Researcher: The target is anthranilate synthase, an enzyme of tryptophan biosynthesis, and the design is a 63-residue minibinder.

The target sequence, possibly a single domain, is: MTILVIDNYDSFAYNLVQYVGVHTDVVVRRNDAIDLAGIGALDPDGIVVSPGPGSPESAGVSVPLFAELDYPTLGVCLGHQALCVANGAPVGHAESVVHGKPSTVAHDGGGVFADLPDRFDCGRYHSLAVRRADLPDSLVETATTLDEEGVVMGVRHVDRPHEGIQFHPESVLTDVGEQLIATFCDRCEGSDS

The starting binder is: NEYLYYQVANALKGIALHGEKQAKNILKDPEFKEILYGLIDSEELKKYPNYEKYKKEALKYLQ

A model of the two together, with the target as the first chain:
């Protein structure tokens, strides 16, 4: 099984790559070093779209691949935002910037959240977010923070095998991160994901 | 410089969980290598969950 990681110039992309590489063979490509045809030629079993700086619209192949391809795909932070943008949801500024402390997340128990605790702590580092009111009918909210802000922390596409998480599974603050990635990789082996 | 402590804590977790391969990958960046070794014993890291456990394990793979 081979997972393609789209590296959005993430300073610590290798933490995420290593989490995936525990379960699979991994091919890493920068967001501007591969196009849709190149992804088709590679024919991976799944795709992970990494965190990175800037906006999802400037992240090379990240938005196009969510718009056009049907591989099982997990977007992380910037990659989550790319999934949202590909489906017509604008990305705006988060009400507050949170890092260095955990946020508690509740989720729907599906997809990458299967078999995780009903609530878990996660690490966040983002100044951009997608608002619940801006989610299109093609995306369902799968996770949210349990604070007064109620920030969208996860989405799933209703038809395509695409999921996004705003938080960082590779963070020291996200204890369930290894299991979340393992569940994604297991779903890439299944034909019915 | 809170971001640097956070990233050092993330690196220690990654090395502790994935061993020598992850250590080599992280240490390929000489700027981050200097930051990691400069901050690895800092009191500020103690606030991160499991820091002592991860540091102890990670040190097996660091030079």
């Amino acid at each position: 099984m081979t997972i393609l990681v789209i590296d959005n110039y993430d300073s610590f992309a290798y933490n995420l790559v290593q989490y995936v590489g525990v379960h699979t063979d991994v091919v890493v490509r920068r967001n501007d070093a591969i196009d849709l045809a190149g992804i088709g030629a590679l024919d991976p079993d799944g795709i992970v779209v990494s965190p990175g700086p800037g906006s999802p619209e400037s992240a090379g192949v990240s938005v196009p691949l969510f718009a056009e391809l049907d591989y099982p795909t997990l977007g992380v932070c910037l990659g989550h935002q790319a999934l949202c943008v590909a489906n017509g949801a604008p990305v705006g500024h988060a009400e507050s910037v949170v890092h260095g402390k955990p946020s508690t997340v509740a989720h729907d128990g599906g997809g990458v959240f299967a078999d995780l605790p009903d609530r878990f702590d996660c690490g966040r580092y983002h100044s951009l977010a997608v608002r619940r009111a801006d989610l299109p009918d093609s995306l369902v909210e799968t996770a949210t923070t349990l604070d007064e802000e109620g920030v969208v922390m996860g989405v799933r596409h209703v038809d395509r095998p695409h999921e996004g998480i705003q938080f960082h599974p590779e963070s020291v603050l996200t204890d369930v991160g290894e299991q979340l990635i393992a569940t994604f990789c297991d779903r890439c082996e299944g034909s019915d994901s | 410089n809170e971001y640097l402590y956070y990233q050092v804590a993330n690196a220690l977790k990654g090395i502790a969980l994935h061993g020598e391969k992850q250590a080599k990958n992280i240490l390929k960046d000489p700027e981050f290598k200097e930051i990691l070794y400069g901050l690895i014993d800092s009191e500020e890291l103690k606030k991160y969950p499991n820091y002592e456990k991860y540091k102890k394990e990670a040190l097996k793979y660091l030079q």

What is the site like?

Modeller: It combines helical target residues, including Y14, N15, Q18, Y19, V22 and E178, with loops carrying F12, G123 to Y125, H168 and E170 to D175. All structures and binding changes here are computed predictions, not observations. Each trial is compared with the parent, the best design so far.

Researcher: True or false: K21L with Q22V would boost the binder's affinity.

Modeller: False; predicted affinity stays about level. Both mutations make the binder's second helix more hydrophobic, but neither the start nor the variant has a reliable placement on the target, so there are no contacts to compare. The start remains the parent.

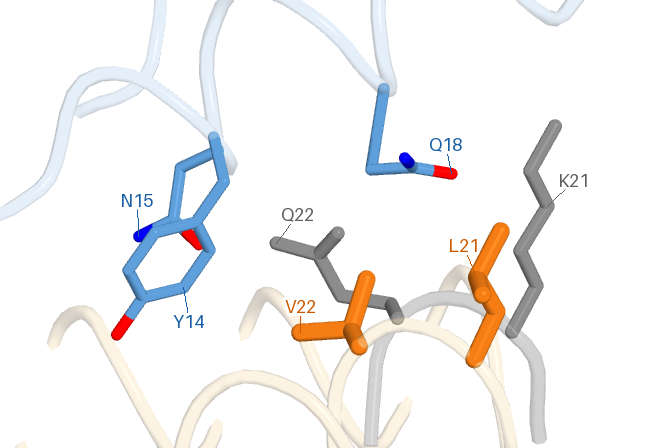
Binder mutations Q22V and K21L near target Y14, N15 and Q18, with old side chains gray, new ones orange and target residues blue. Here and below, any dashes link polar atoms that lie close in one sampled model; the text counts only contacts that most of the models share.

Researcher: Were the binder to carry Y3V, L17F and K21A, how would it fare?

Modeller: Likely worse than the parent, which stays. The first helix trades one ring for another elsewhere, and the second loses a charge. With neither design docking convincingly, contacts cannot explain the drop.

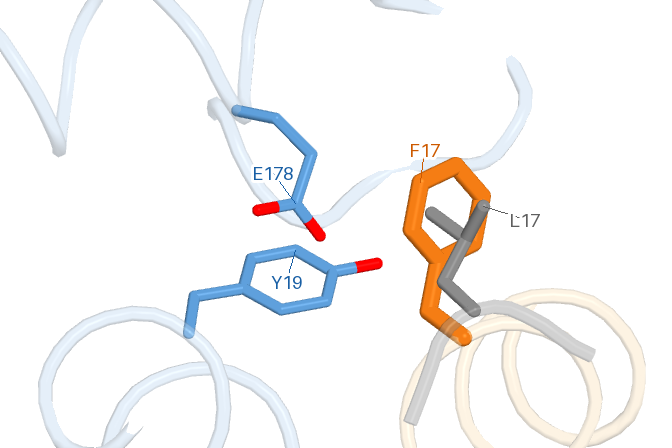
Binder mutation L17F with target Y19 and E178.

Researcher: Could Y6W give the binder a tighter hold?

Modeller: Yes, a tighter hold is predicted, and a well-defined pose appears. Binder W6, in the first helix, lies against target G123, R124, Y125, H168 and S171, and hydrogen bonds to S171. Tryptophan offers a broader ring system than tyrosine while still donating a hydrogen bond, which plausibly anchors the helix among these loops. This becomes the parent.

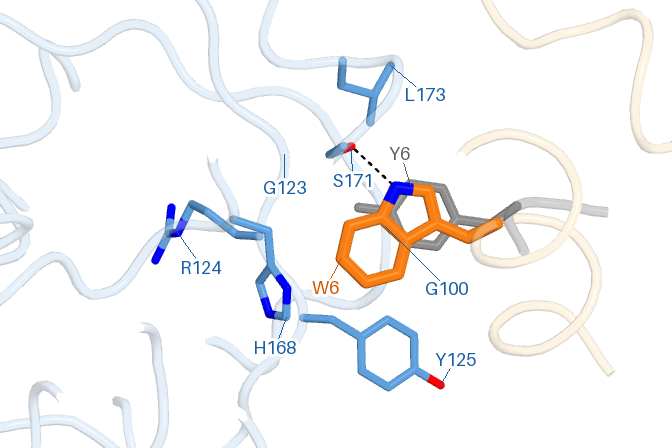
Binder mutation Y6W among target G123, R124, Y125, H168 and S171.

Researcher: True or false: L4F with L17Y would raise affinity.

Modeller: False; predicted affinity goes down, and the placement becomes uncertain. In the parent's first helix, L4 rests against target F12, while L17 grazes target Y19 and E178. The bulkier rings may fit poorly, though either mutation could be responsible. Both are dropped.

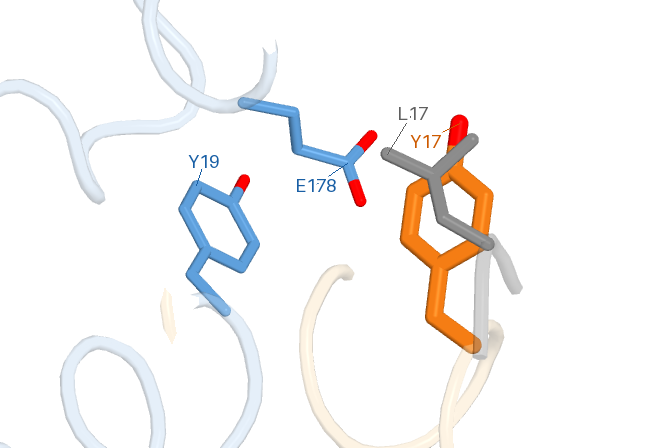
Binder mutation L17Y beside target Y19 and E178.

Researcher: How would a binder with A9I and H18M compare?

Modeller: Likely far worse, with no dependable pose, so the parent stays. In the first helix, binder A9 sits against target V172, and binder H18 against target Q18 and V22. Branched isoleucine may crowd a space suited to alanine, and methionine lacks histidine's polar ring, but the trial cannot separate these effects.

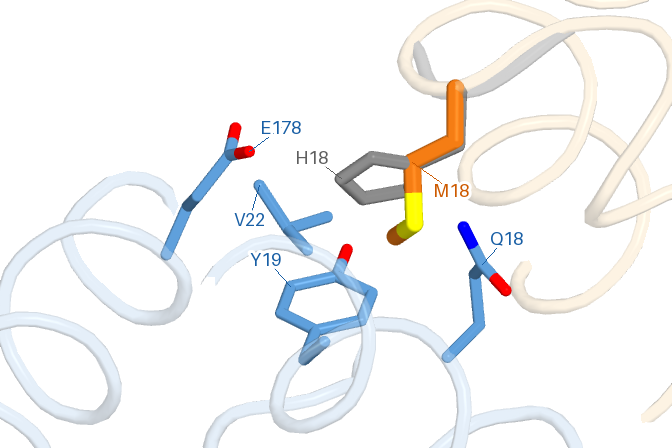
Binder mutation H18M, overlaid on the parent's pose, with target Q18, Y19, V22 and E178.

Researcher: Could L4E, A11S and Q22G together tighten the hold?

Modeller: Yes, the predicted hold is much tighter. Binder S11, in the first helix, hydrogen bonds to target N15, which alanine only brushed. E4 touches target F12 less than leucine did. In the second helix, G22 gives up glutamine's hydrogen bond to the target Y14 backbone and most of its contact with target Q18.

Elsewhere, the binder's I15 backbone bonds to target Q18, and binder P49 meets target V172. The added hydroxyl and the removed bulk may let the helices settle better, but no mutation earns the credit alone. All three carry forward.

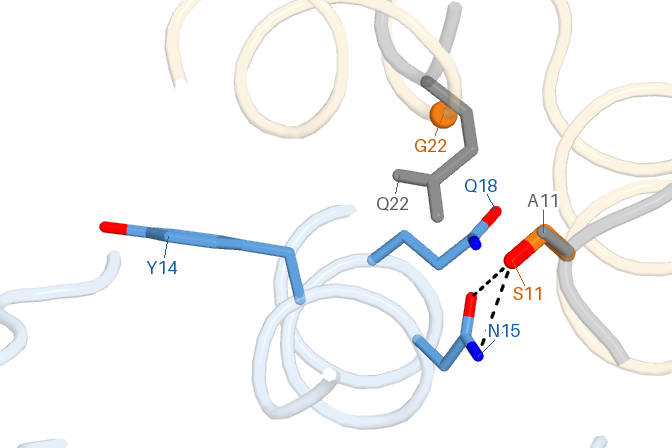
Binder mutations Q22G and A11S near target Y14, N15 and Q18.

Researcher: True or false: Y3D, K21F and G22E would improve affinity.

Modeller: False; predicted affinity falls sharply, and the pose is no longer credible. Binder Y3 hydrogen bonds to target D10 and lies against target F12 and Y125. Aspartate would remove that ring and put a negative charge near another. Binder K21 only skims target G21 and V22, and binder G22 skims target Q18, so added bulk there might also interfere. None is kept.

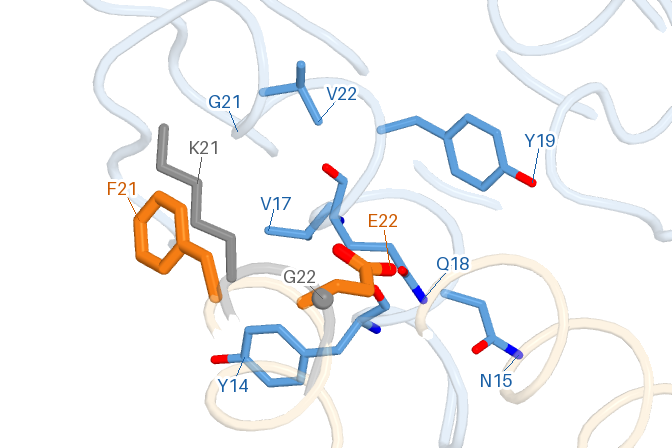
Binder mutations G22E and K21F, overlaid on the parent's pose, near target Q18, G21 and V22.

Researcher: Were it to carry K21D and Y54F, how would it do?

Modeller: Likely far worse, without a settled placement, and the parent stands. Aspartate replaces lysine's long chain with a short, charged one near nonpolar target V22, probably a poor match. Binder Y54, in the fifth helix, leans on target V172, and phenylalanine removes only its hydroxyl. The old contacts don't reveal which change matters.

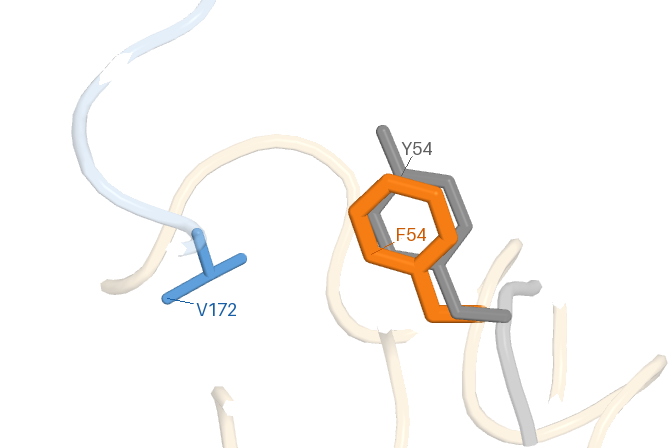
Binder mutation Y54F beside target V172.

Researcher: Could N10L with K13L strengthen the grip?

Modeller: No, a much looser grip is expected, and the docking becomes unreliable. In the first helix, binder N10 hydrogen bonds to target S171 and the V172 backbone. Binder K13 lies along V172 and bonds to the target T174 backbone. Leucine side chains cannot make these bonds, so the pair probably leaves the loop's polar groups without partners. Both are discarded.

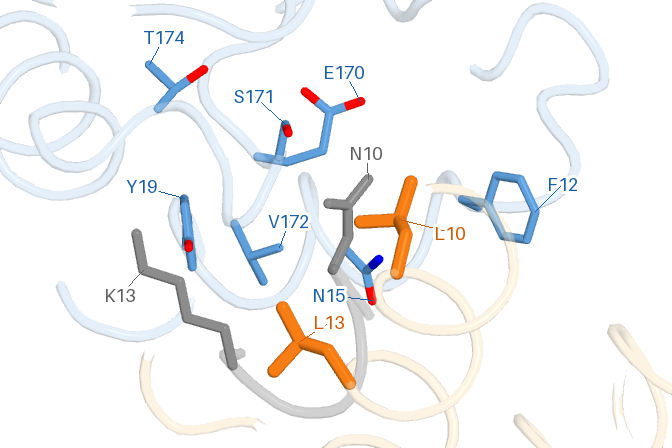
Binder mutations N10L and K13L with target S171, V172 and T174.

Researcher: True or false: I26W, F32L and Y48L would boost affinity.

Modeller: False; computed affinity drops steeply. Binder I26, in the second helix, brushes target Y14, N15 and Q18, whereas W26 lies against target F12. In the third helix, binder F32 covers target F12 and N15, but L32 merely grazes target S11. Binder Y48, in a loop, loses its contact with target V172 as leucine.

Binder E4 and W6 gain contacts with target F12 and L173, respectively. However, W6 loses target H168 and its bond to S171, and binder Y3 leaves target Y125. Together the mutations seem to unsettle the first helix, and the parent stays.

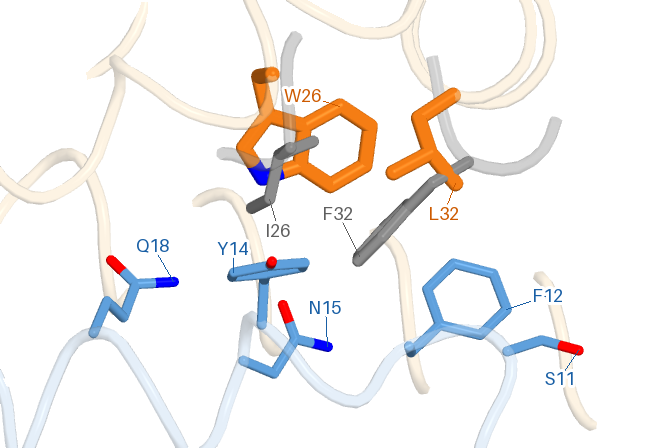
Binder mutations F32L and I26W near target S11, F12, Y14, N15 and Q18.

Researcher: How would K21L with Y54H fare against the parent?

Modeller: Likely better. Binder L21 nestles against target V22, which lysine scarcely reached, a natural hydrophobic pairing. Binder H54 touches target V172 less than tyrosine did, and the binder's I15 backbone loses its bond to target Q18. Leucine is a tempting explanation, but it is not tested alone and brought no predicted gain alongside Q22V in the starting design. Both mutations join the parent.

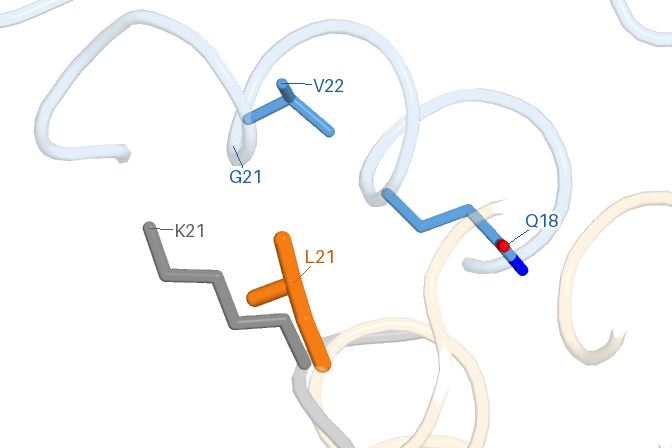
Binder mutation K21L near target Q18, G21 and V22.

Researcher: Could P49R give a firmer hold?

Modeller: No, the modelled hold is far looser. Binder P49, in a loop, rests on target V172 and L173. Arginine instead bonds to the L173 backbone and forms a salt bridge with target D175. Binder N10 gains target E170, and binder N25 and I26 gain target Q18, while N25 leaves target Y14. An exposed salt bridge may not repay the loss of proline's nonpolar fit and rigidity. Proline stays.

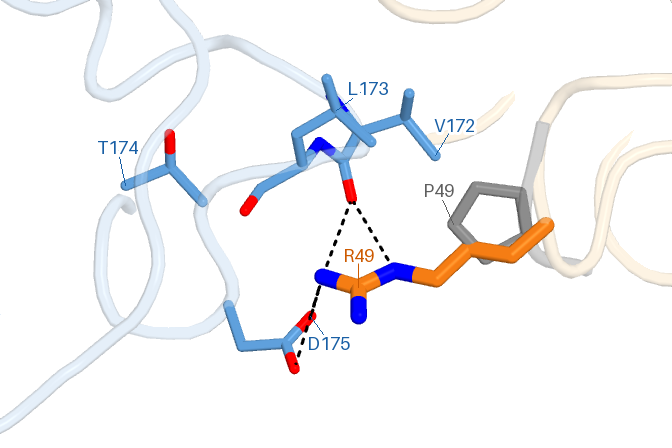
Binder mutation P49R with target V172, L173, T174 and D175.

Researcher: True or false: W6Y would increase affinity.

Modeller: False; predicted affinity goes down. Tyrosine keeps the hydrogen bond to target S171 and contact with target G100 and Y125, and it adds L173. But it loses target G123, R124 and H168, and binder N10 loses its own bond to S171. This single reversal suggests that tryptophan's breadth matters, so W6 stays.

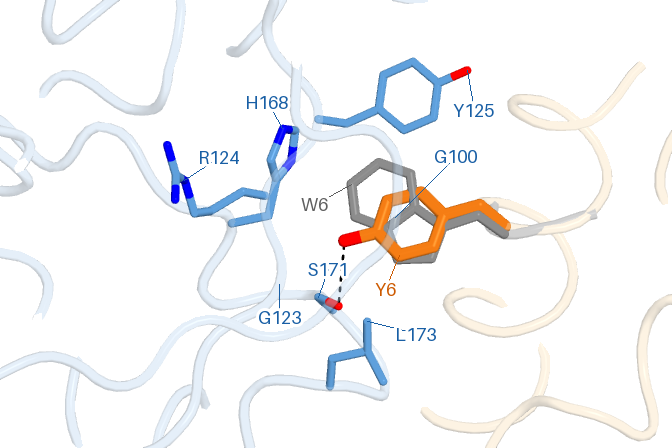
Binder mutation W6Y among target G123, R124, Y125, H168, S171 and L173.

Researcher: Were the binder to carry G22Y and I35L, what would happen?

Modeller: It would likely do far worse, with no trustworthy pose. The backbone of binder G22 hydrogen bonds to target Q18, a close approach that tyrosine could obstruct. Binder I35, in the third helix, sits against target F12, and leucine's different branching may alter that fit. Either could contribute, and neither is kept.

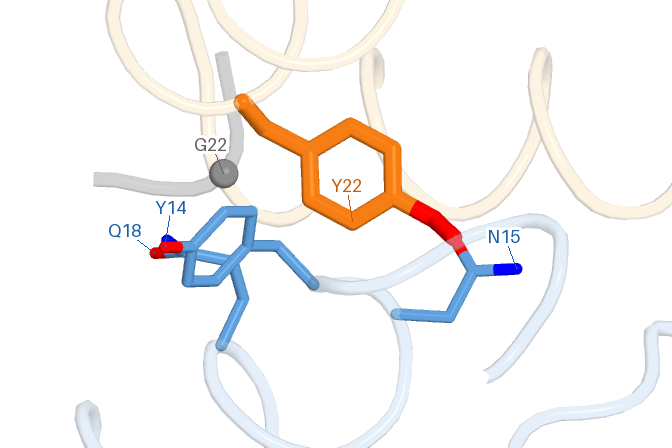
Binder mutation G22Y near target Y14, N15 and Q18.

Researcher: Could Y37F with H54A tighten the hold?

Modeller: Yes, a tighter hold is expected. Binder position 37, in the third helix, has no lasting target contact with either ring. A54 gives up histidine's light touch on target V172, while binder A9 gains contact with that valine. These small changes don't clearly explain the improvement, but the pair carries forward.

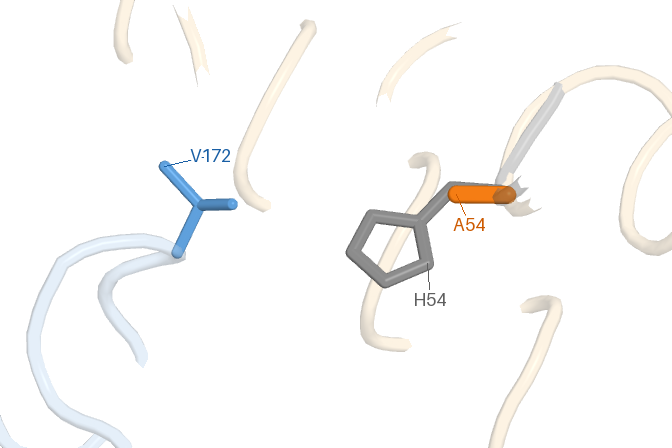
Binder mutation H54A near target V172.

Researcher: True or false: W6D, K13H and I26M would boost affinity.

Modeller: False; predicted affinity falls a long way, and the binder shifts. Binder D6 retains none of tryptophan's steady contacts. Binder H13 loses lysine's contact with target V172 and its bonds to the target S171 and T174 backbones. Binder M26 presses more fully on target Y14 and Q18 than isoleucine did, but binder N10 loses its bonds to S171 and V172, and binder L17 leaves target Y19. The shorter side chains at 6 and 13 probably release the first helix. The parent stays.

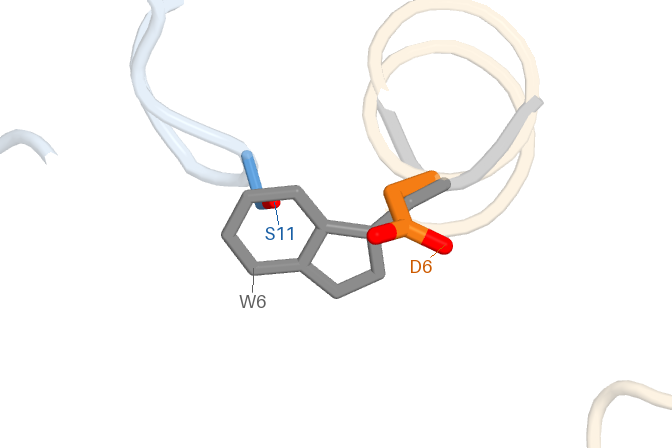
Binder mutation W6D near target S11, with the parent overlaid on the variant's pose.

Researcher: How would I15F compare with the parent?

Modeller: Likely far worse, so it is dropped. In the first helix, either side chain only brushes target Q18. Binder Y3 gains a hydrogen bond to target D10 and binder I26 gains contact with target Y14, while binder G22 loses its backbone bond to Q18. The ring may disturb how the helices sit, but the contacts hardly account for so large a drop.

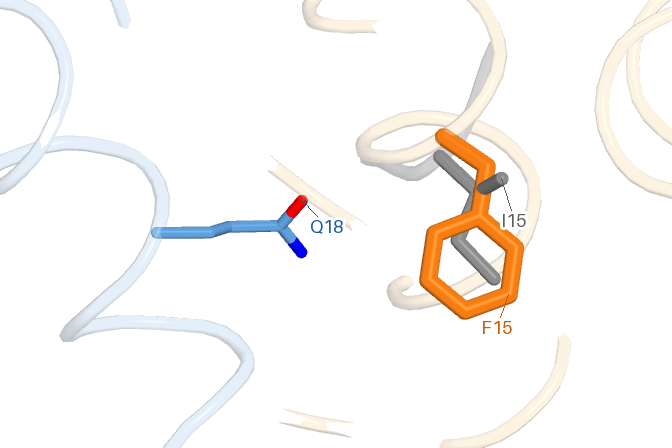
Binder mutation I15F beside target Q18.

Researcher: Which design is best overall?

Modeller: The one carrying L4E, Y6W, A11S, K21L, Q22G, Y37F and Y54A. It is predicted to bind far better than the start, with a well-defined interface.

Its sequence is: NEYEYWQVANSLKGIALHGELGAKNILKDPEFKEILFGLIDSEELKKYPNYEKAKKEALKYLQ

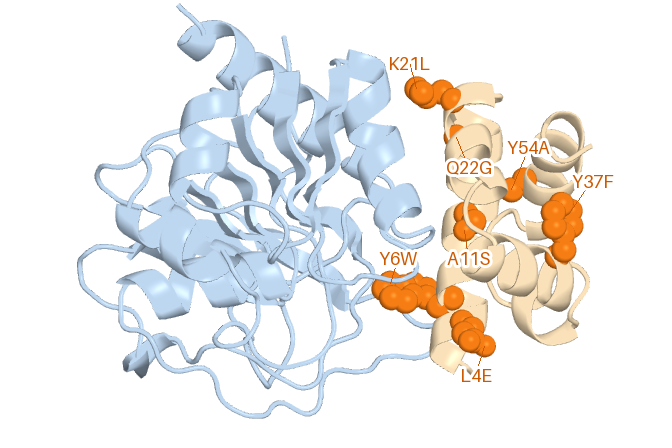
The final complex, with the target pale blue, the binder pale orange and side chains that differ from the start as orange spheres.

Researcher: What does this target want from a binder?

Modeller: The predictions favor a first helix that combines aromatic and polar contacts. Tryptophan at binder position 6, against target G123 to Y125, H168 and S171, has the clearest support. Binder N10 and K13 supply hydrogen bonds to the target loop from S171 to T174, binder Q7 and S11 bond to target N15, and binder H18 bonds to target Q18 and E178.

Around these, the predictions favor nonpolar surfaces: binder Y3, F32 and I35 on target F12; binder A9, Y48 and P49 on target V172; binder L17 on target Y19; and binder L21 on target V22. Glycine at binder position 22 seems to let the backbone approach target Q18.

They disfavor tyrosine at binder position 6, phenylalanine at 15 and arginine at 49, each tested alone. Removing the hydrogen bonding groups at 10 and 13, or adding bulk at 9 or 22, also looks unfavorable, though that evidence comes only from combined mutations.